# Minibinder substitutions against a cytosolic protein from Bacillota

The target is a cytosolic protein from Bacillota, or possibly one domain of it.

Target sequence: MQNHTHAHQKQVTNRLSRIEGHVRSIKQMAAEGRDCPEILLQIAAARKALDNAAKLILKDHLEHCLIHAVNEGKQEKFLKDLQEAIDHYIK

Starting binder: SPHRPMGEKVLKNLKKMAAAGNKKFLEVVLANSQIYLAYLINDDADNTDEIQVWKELIEELKKLIAGV

Predicted starting complex, target first:
Amino acid sequence: MQNHTHAHQKQVTNRLSRIEGHVRSIKQMAAEGRDCPEILLQIAAARKALDNAAKLILKDHLEHCLIHAVNEGKQEKFLKDLQEAIDHYIK
Amino acid sequence: SPHRPMGEKVLKNLKKMAAAGNKKFLEVVLANSQIYLAYLINDDADNTDEIQVWKELIEELKKLIAGV
């Protein structure tokens, strides 16, 4: 298994792990019959956390793929991947 | 809380592309960065710090393109 780790990849994984735990907590609140406004507040917070993670992913994608594009002569692939990432998220 | 500024490695590599005369590459990166900045401005969330980061990247791209 290749042991290369992008520094921002670990930060993204940590953020998603926290969101996963948060969603698991929301599931438990629903199972316990907590009030709908309480659950919706937590869902709104989890949505915001996902949006912030996505913004980090896009920024890290630019940084990571640009480095490889320049160092490895993969400029065309980088440009295509950048446009696809933006199209997938922003739509 | 403040967002991380665009890394020094991004600017370094953009400067390499400019020095190589690859204006087309810089223009496509600029166009896509402008699309993403427009998204950040129109988004519901408070993206003030991230907007500043991307505005600074765009200004550097414009300077580099003008010098190619």

All structures and binding outcomes here are computational predictions, not experimental measurements.

## Binder helices 1 and 2 and the loop

Trial 1 makes L14Y+L40M and ranks worse than the starting design, which remains the running best. Binder L14, on helix 1, originally rests against target L66, and binder L40, on helix 2, against target K55. The variant cannot be placed reliably on the target, so its contacts are unknown and neither substitution can be singled out.

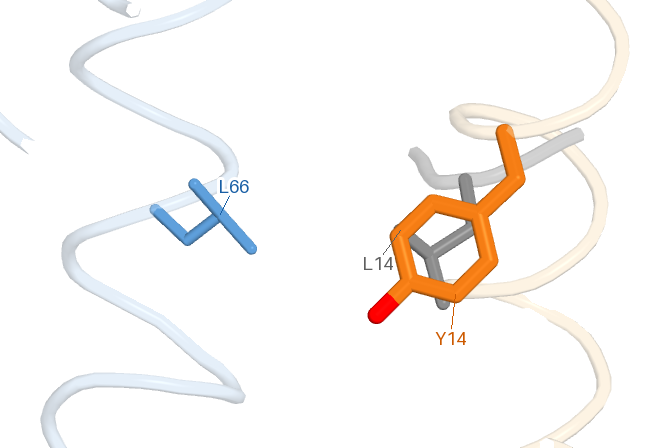
L14Y beside target L66, with the old side chain gray, the new one orange and target residues blue, as in every close-up. Here and below, any dashes link polar atoms that lie close in one sampled model; the text goes by what most predictions agree on, which may be fewer bonds.

Trial 2, M17H+Y39E, also scores below the start. Binder M17 lies against target V70 and Q75, while binder Y39 hydrogen-bonds to target Y89 and packs with Y89 and I90. The variant has no dependable binding position. Both replacements are more polar and may suit these largely nonpolar surfaces poorly.

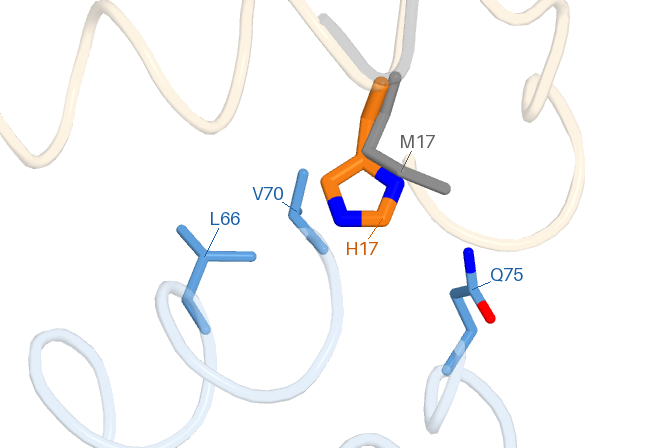
M17H near target L66, V70 and Q75, with the variant laid onto the earlier pose.

In trial 3, N32A ranks about level with the start and is not kept. Binder N32, on helix 2, touches target L82, Q83 and I86, whereas alanine meets L62 and L82 in a shifted pose. Elsewhere, binder V10 trades target L66 for I67, binder K24 and F25 gain target L79 and V70 respectively, and binder Y36 and Y39 lose target I90. These changes may roughly cancel.

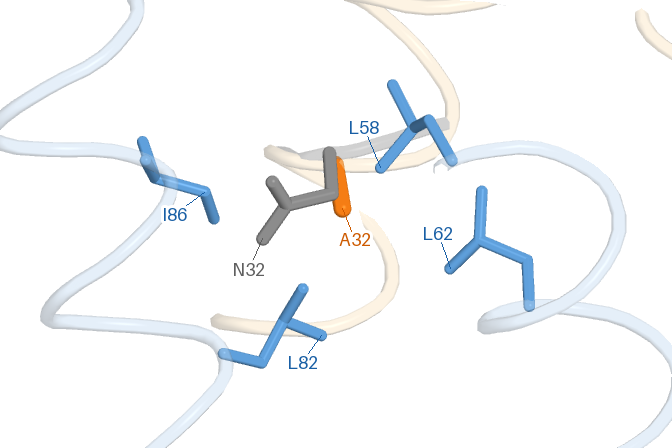
N32A among target L58, L62, L82 and I86, with the old binder laid onto the new pose.

Trial 4 introduces D43S, which is predicted to weaken binding. D43, in a binder loop, forms a salt bridge with target K55. The variant's placement is uncertain, but a short, neutral serine cannot supply that charge pairing, a likely reason for the decline.

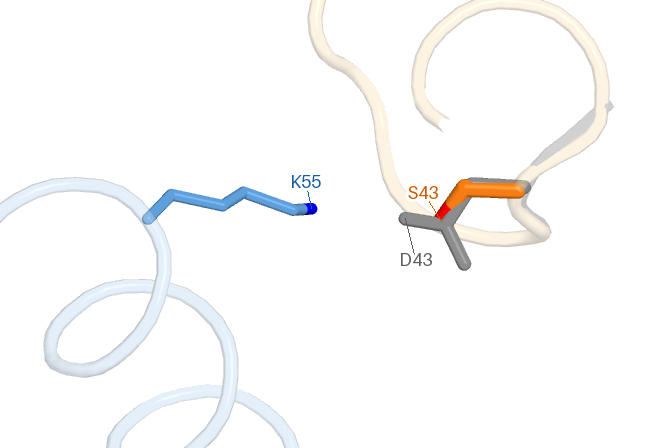
D43S beside target K55, with the variant superimposed on the earlier pose.

With N32H, trial 5 comes out behind in the prediction. No trustworthy pose shows what replaces the asparagine's contacts with target L82, Q83 and I86. Since alanine is tolerated here, the histidine ring may be too bulky.

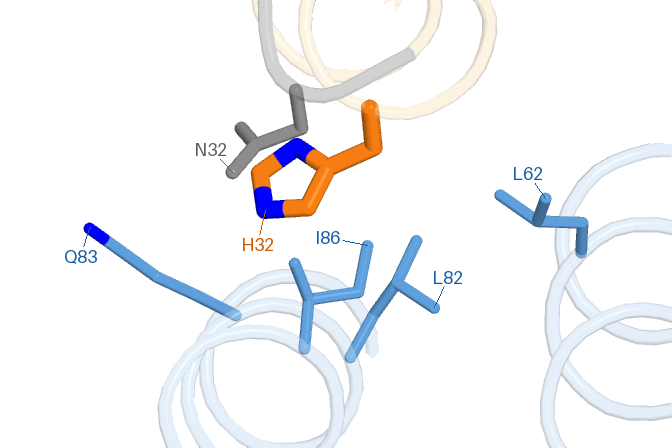
N32H among target L62, L82, Q83 and I86.

Trial 6, G7D, ranks lower than the start. Binder G7, on helix 1, has no consistent target contact, and the variant's position is unresolved. The contacts do not explain this result.

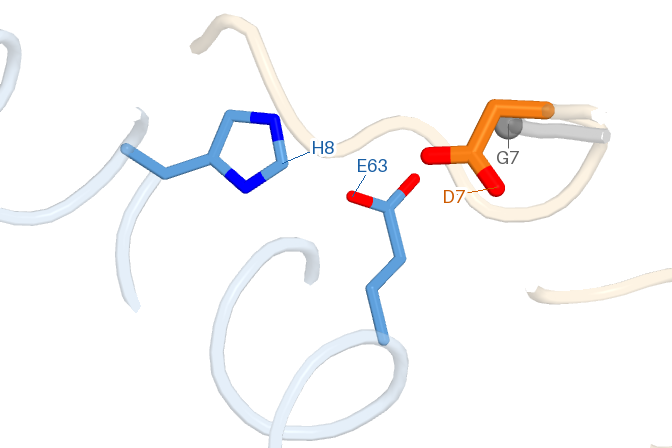
G7D with target H8 and E63, the variant overlaid on the earlier pose.

## Binder helices 2 and 3 around target L58 to E63

Trial 7 combines N32A+Y39M and scores above the start, becoming the running best. The pose shifts, and binder A32 sits against target L62, L82 and I86. Binder M39 gives up the tyrosine's hydrogen bond and its contact with target I90, but still touches target Y89 and now reaches K55 and L58. Because N32A alone makes little difference, Y39M appears to supply the gain, at least alongside A32. A flexible, nonpolar side chain may fit the shifted arrangement better than a rigid ring.

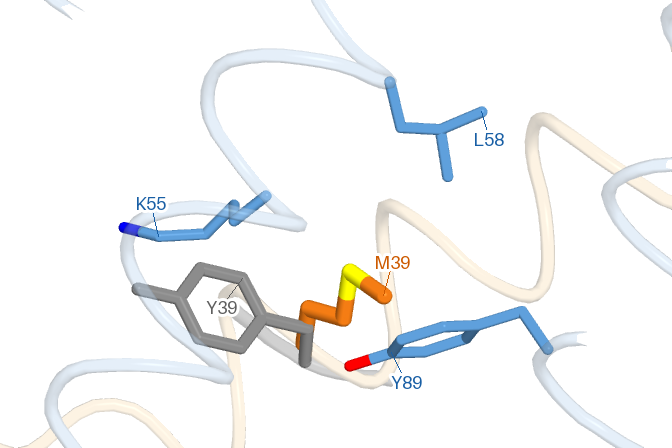
Y39M with target K55, L58 and Y89, the old binder overlaid on the new pose.

A32W, in trial 8, ranks far worse than the new running best. Binder A32 nestles among target L62, L82 and I86, and the tryptophan variant yields no credible bound arrangement. Together with N32H, this suggests that space is limiting: hydrophobic neighbors do not guarantee room for a large hydrophobic ring.

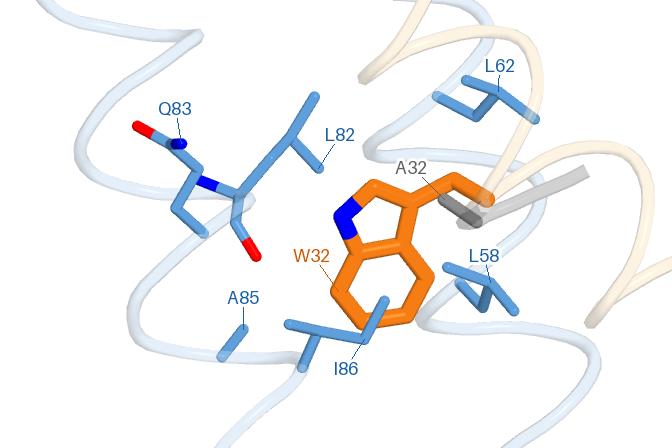
A32W among target L58, L62, L82, Q83, A85 and I86.

Trial 9 makes Y36F and leaves the ranking essentially unchanged, so the tyrosine stays. Binder Y36, on helix 2, lies against target K55, L58 and K59. Phenylalanine keeps these and adds L62. The ring seems to do the work, covering leucine and probably the hydrocarbon stems of the lysines, with little need for the hydroxyl.

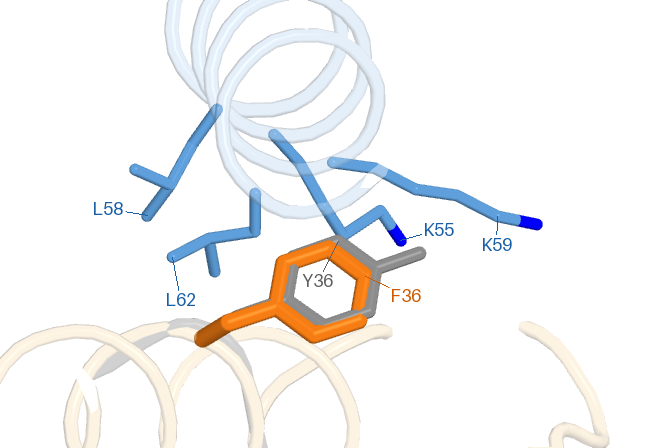
Y36F against target K55, L58, K59 and L62.

In trial 10, E50H is predicted to weaken binding greatly. Binder E50, on helix 3, forms a salt bridge with target K59. Histidine is mostly uncharged at neutral pH, so losing that attraction is a plausible cause, although the variant's own contacts cannot be established.

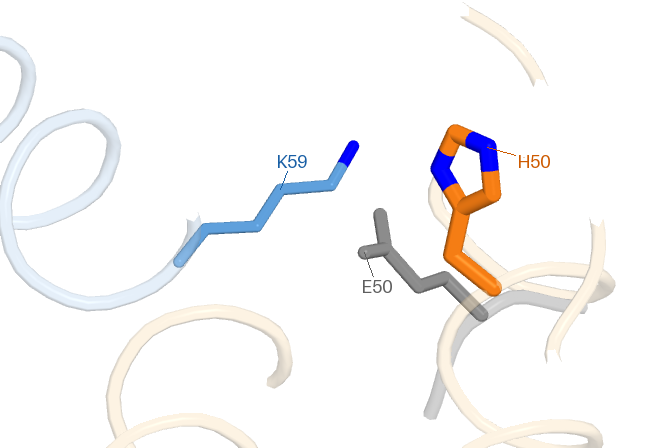
E50H beside target K59.

Trial 11 pairs M17E+W54Y and scores far below the running best. Beforehand, binder M17 contacts target V70 and Q75, and binder W54, on helix 3, leans on target L62 and E63. Afterward there is no reliable pose. A charge beside target V70 could be costly, but this trial cannot separate the substitutions.

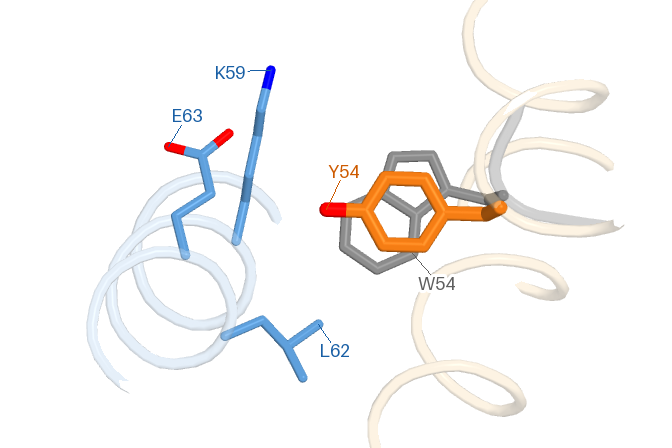
W54Y near target K59, L62 and E63.

## The target surface from E63 to Q83

Trial 12, E8R+N13Q, roughly ties with the running best and is not carried forward. Both positions are on binder helix 1, where residue 8 makes no lasting target contact in either form. Binder N13 touches only target V70, while the longer glutamine also reaches L66 and I67 and hydrogen-bonds to N71. These added contacts do not translate into a higher rank for the pair.

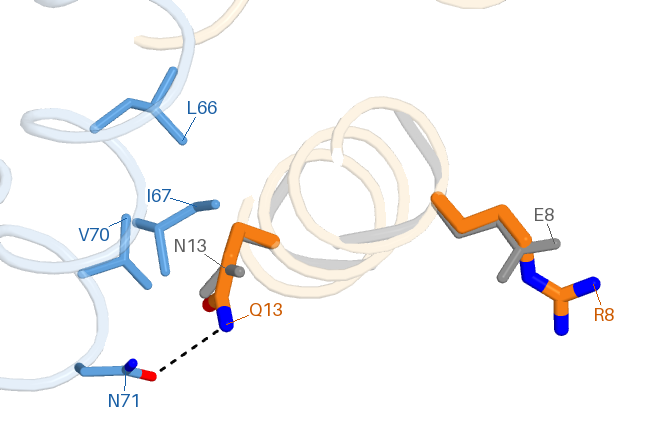
N13Q and E8R with target L66, I67, V70 and N71.

Trial 13 makes N13Q+A32G and comes out ahead in the prediction, so both substitutions join the running best. Binder Q13 again spans target L66, I67 and V70 and hydrogen-bonds to N71. Binder G32 only grazes target L58, L62 and I86, while binder Y36 gains target L62 and binder M39 loses target Y89. Removing the methyl group may let helix 2 settle more comfortably. Trial 12 hints that glycine matters, but E8R clouds that comparison, so the credit belongs to the pair.

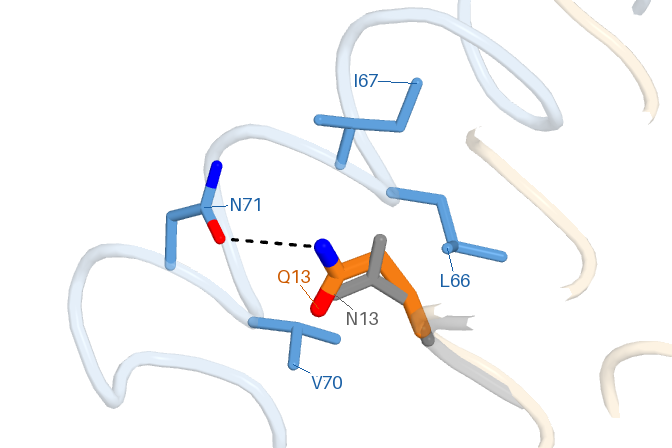
N13Q beside target L66, I67, V70 and N71.

K24E, in trial 14, scores about the same as the running best, and the lysine is retained. Either residue at this position on binder helix 2 rests against target L79. Both have a hydrocarbon stem, which may explain why reversing the charge at the tip matters little.

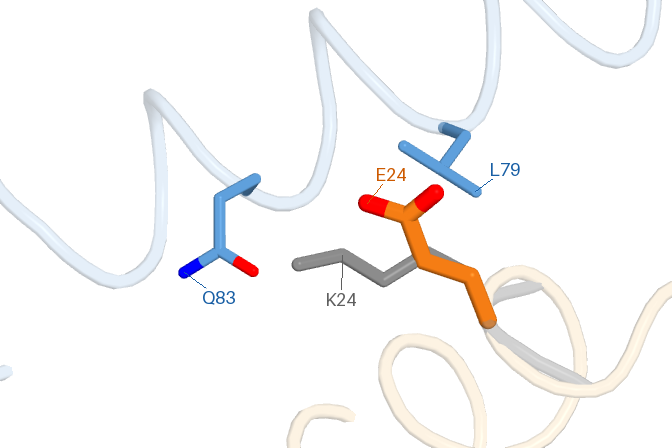
K24E near target L79 and Q83.

Trial 15, Q13G+D43S, ranks much lower. Binder G13 loses the glutamine's packing and its hydrogen bond to target N71, and binder S43 merely brushes target K55 where aspartate forms a salt bridge. Binder M6 also loses target E63, H64 and I67, although binder L14 gains target L66. D43S is already unfavorable alone in trial 4, and a looser helix 1 probably adds to the cost.

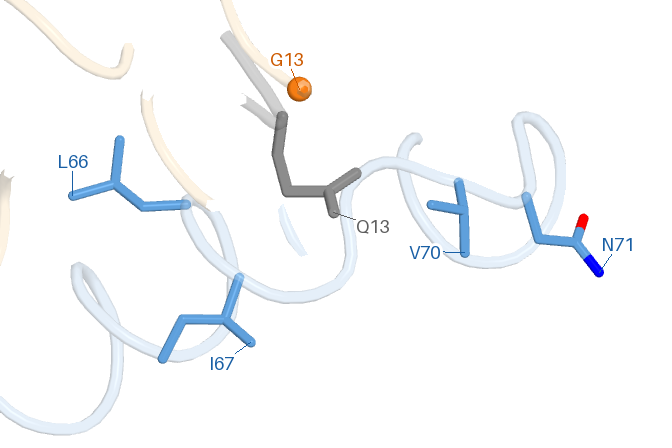
Q13G with target L66, I67, V70 and N71.

With M6Y+E50Y, trial 16 falls far behind in the prediction. In the running best, binder M6, on helix 1, meets target E63, H64 and I67, and binder E50 pairs with target K59. The variant cannot be positioned with confidence. Removing the negative charge may hurt as it appears to in trial 10, and the separate effect of M6Y is unknown.

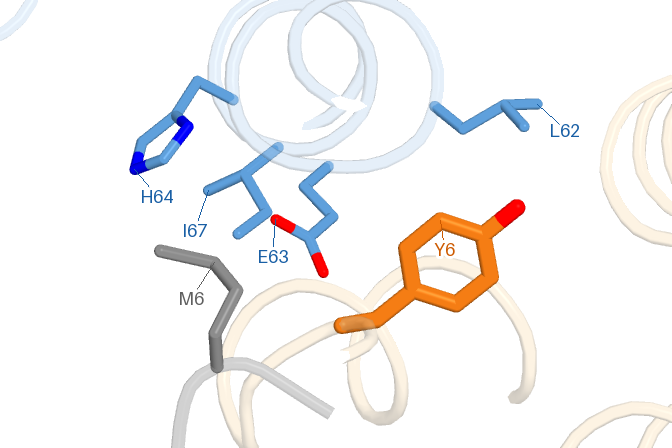
M6Y near target L62, E63, H64 and I67, with the variant laid onto the earlier pose.

Trial 17 makes W54Y alone, which is predicted to strengthen binding and enters the running best. On binder helix 3, the tryptophan's packing against target L62 and E63 gives way to a tyrosine hydrogen bond with E63. A hydroxyl is a good partner for a carboxylate, and this may outweigh binder E50 approaching the like-charged target E63 and binder M6 losing target I67. The result points toward M17E as the liability in trial 11, although the binder has also changed at positions 13 and 32 since then.

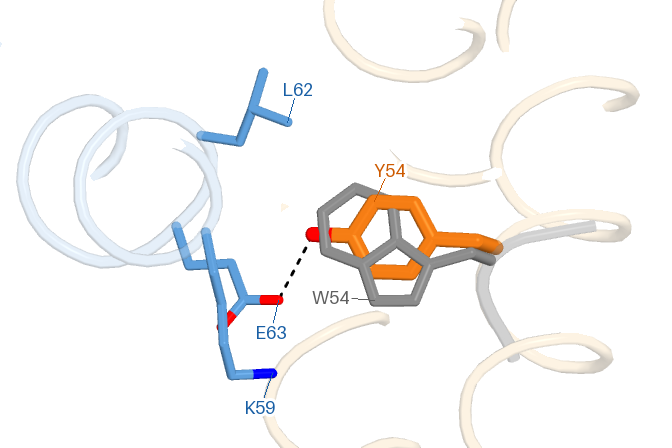
W54Y beside target K59, L62 and E63.

Trial 18, F25L+V28M, ranks far worse, leaving the running best unchanged. On helix 2, binder F25 sits among target L66, V70, Q75 and F78, and binder V28 against target L79, L82 and Q83. No convincing pose emerges for the variant. Losing the broad ring, lengthening its neighbor, or both may spoil the fit even though the side chains stay hydrophobic.

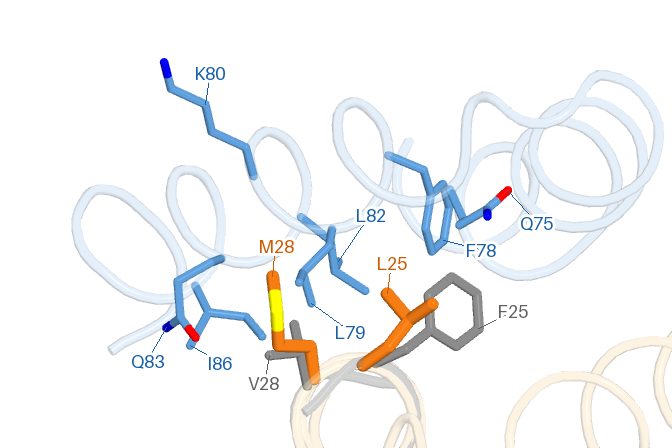
F25L and V28M with target Q75, F78, L79, K80, L82, Q83 and I86, the variant superimposed on the earlier pose.

## The whole interface

The best design overall comes from trial 17. It carries N13Q+N32G+Y39M+W54Y relative to the start, ranks far better than that design, and has a confidently predicted interface.

Final binder: SPHRPMGEKVLKQLKKMAAAGNKKFLEVVLAGSQIYLAMLINDDADNTDEIQVYKELIEELKKLIAGV

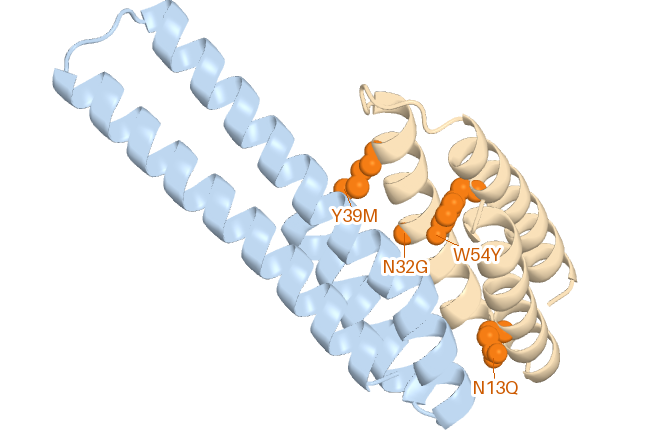
The final complex, with the target pale blue, the binder pale orange and side chains that differ from the start as orange spheres.

The predictions favor a binder that covers the target's hydrophobic helical face with well-fitting side chains. Binder V10, M17, F25, V28 and V29 together cover target L66, I67, V70, F78, L79 and L82. Binder I35, an aromatic ring at 36 and methionine at 39 gather around target L58. Between these groups, binder position 32 is best kept small, with alanine or glycine appearing in the higher-ranking combinations.

Around this core, the predictions favor matched polar partners: acidic binder residues at 43 and 50 for target K55 and K59, and tyrosine at binder position 54 for target E63. Glutamine at binder position 13 reaches target N71 and is favored together with binder G32. They disfavor bulky rings at binder position 32, aspartate at 7 and removal of the acid at 43 or 50. Paired substitutions also caution, less conclusively, against polar residues at binder position 17, glycine at 13 and reshaping binder F25 and V28 together.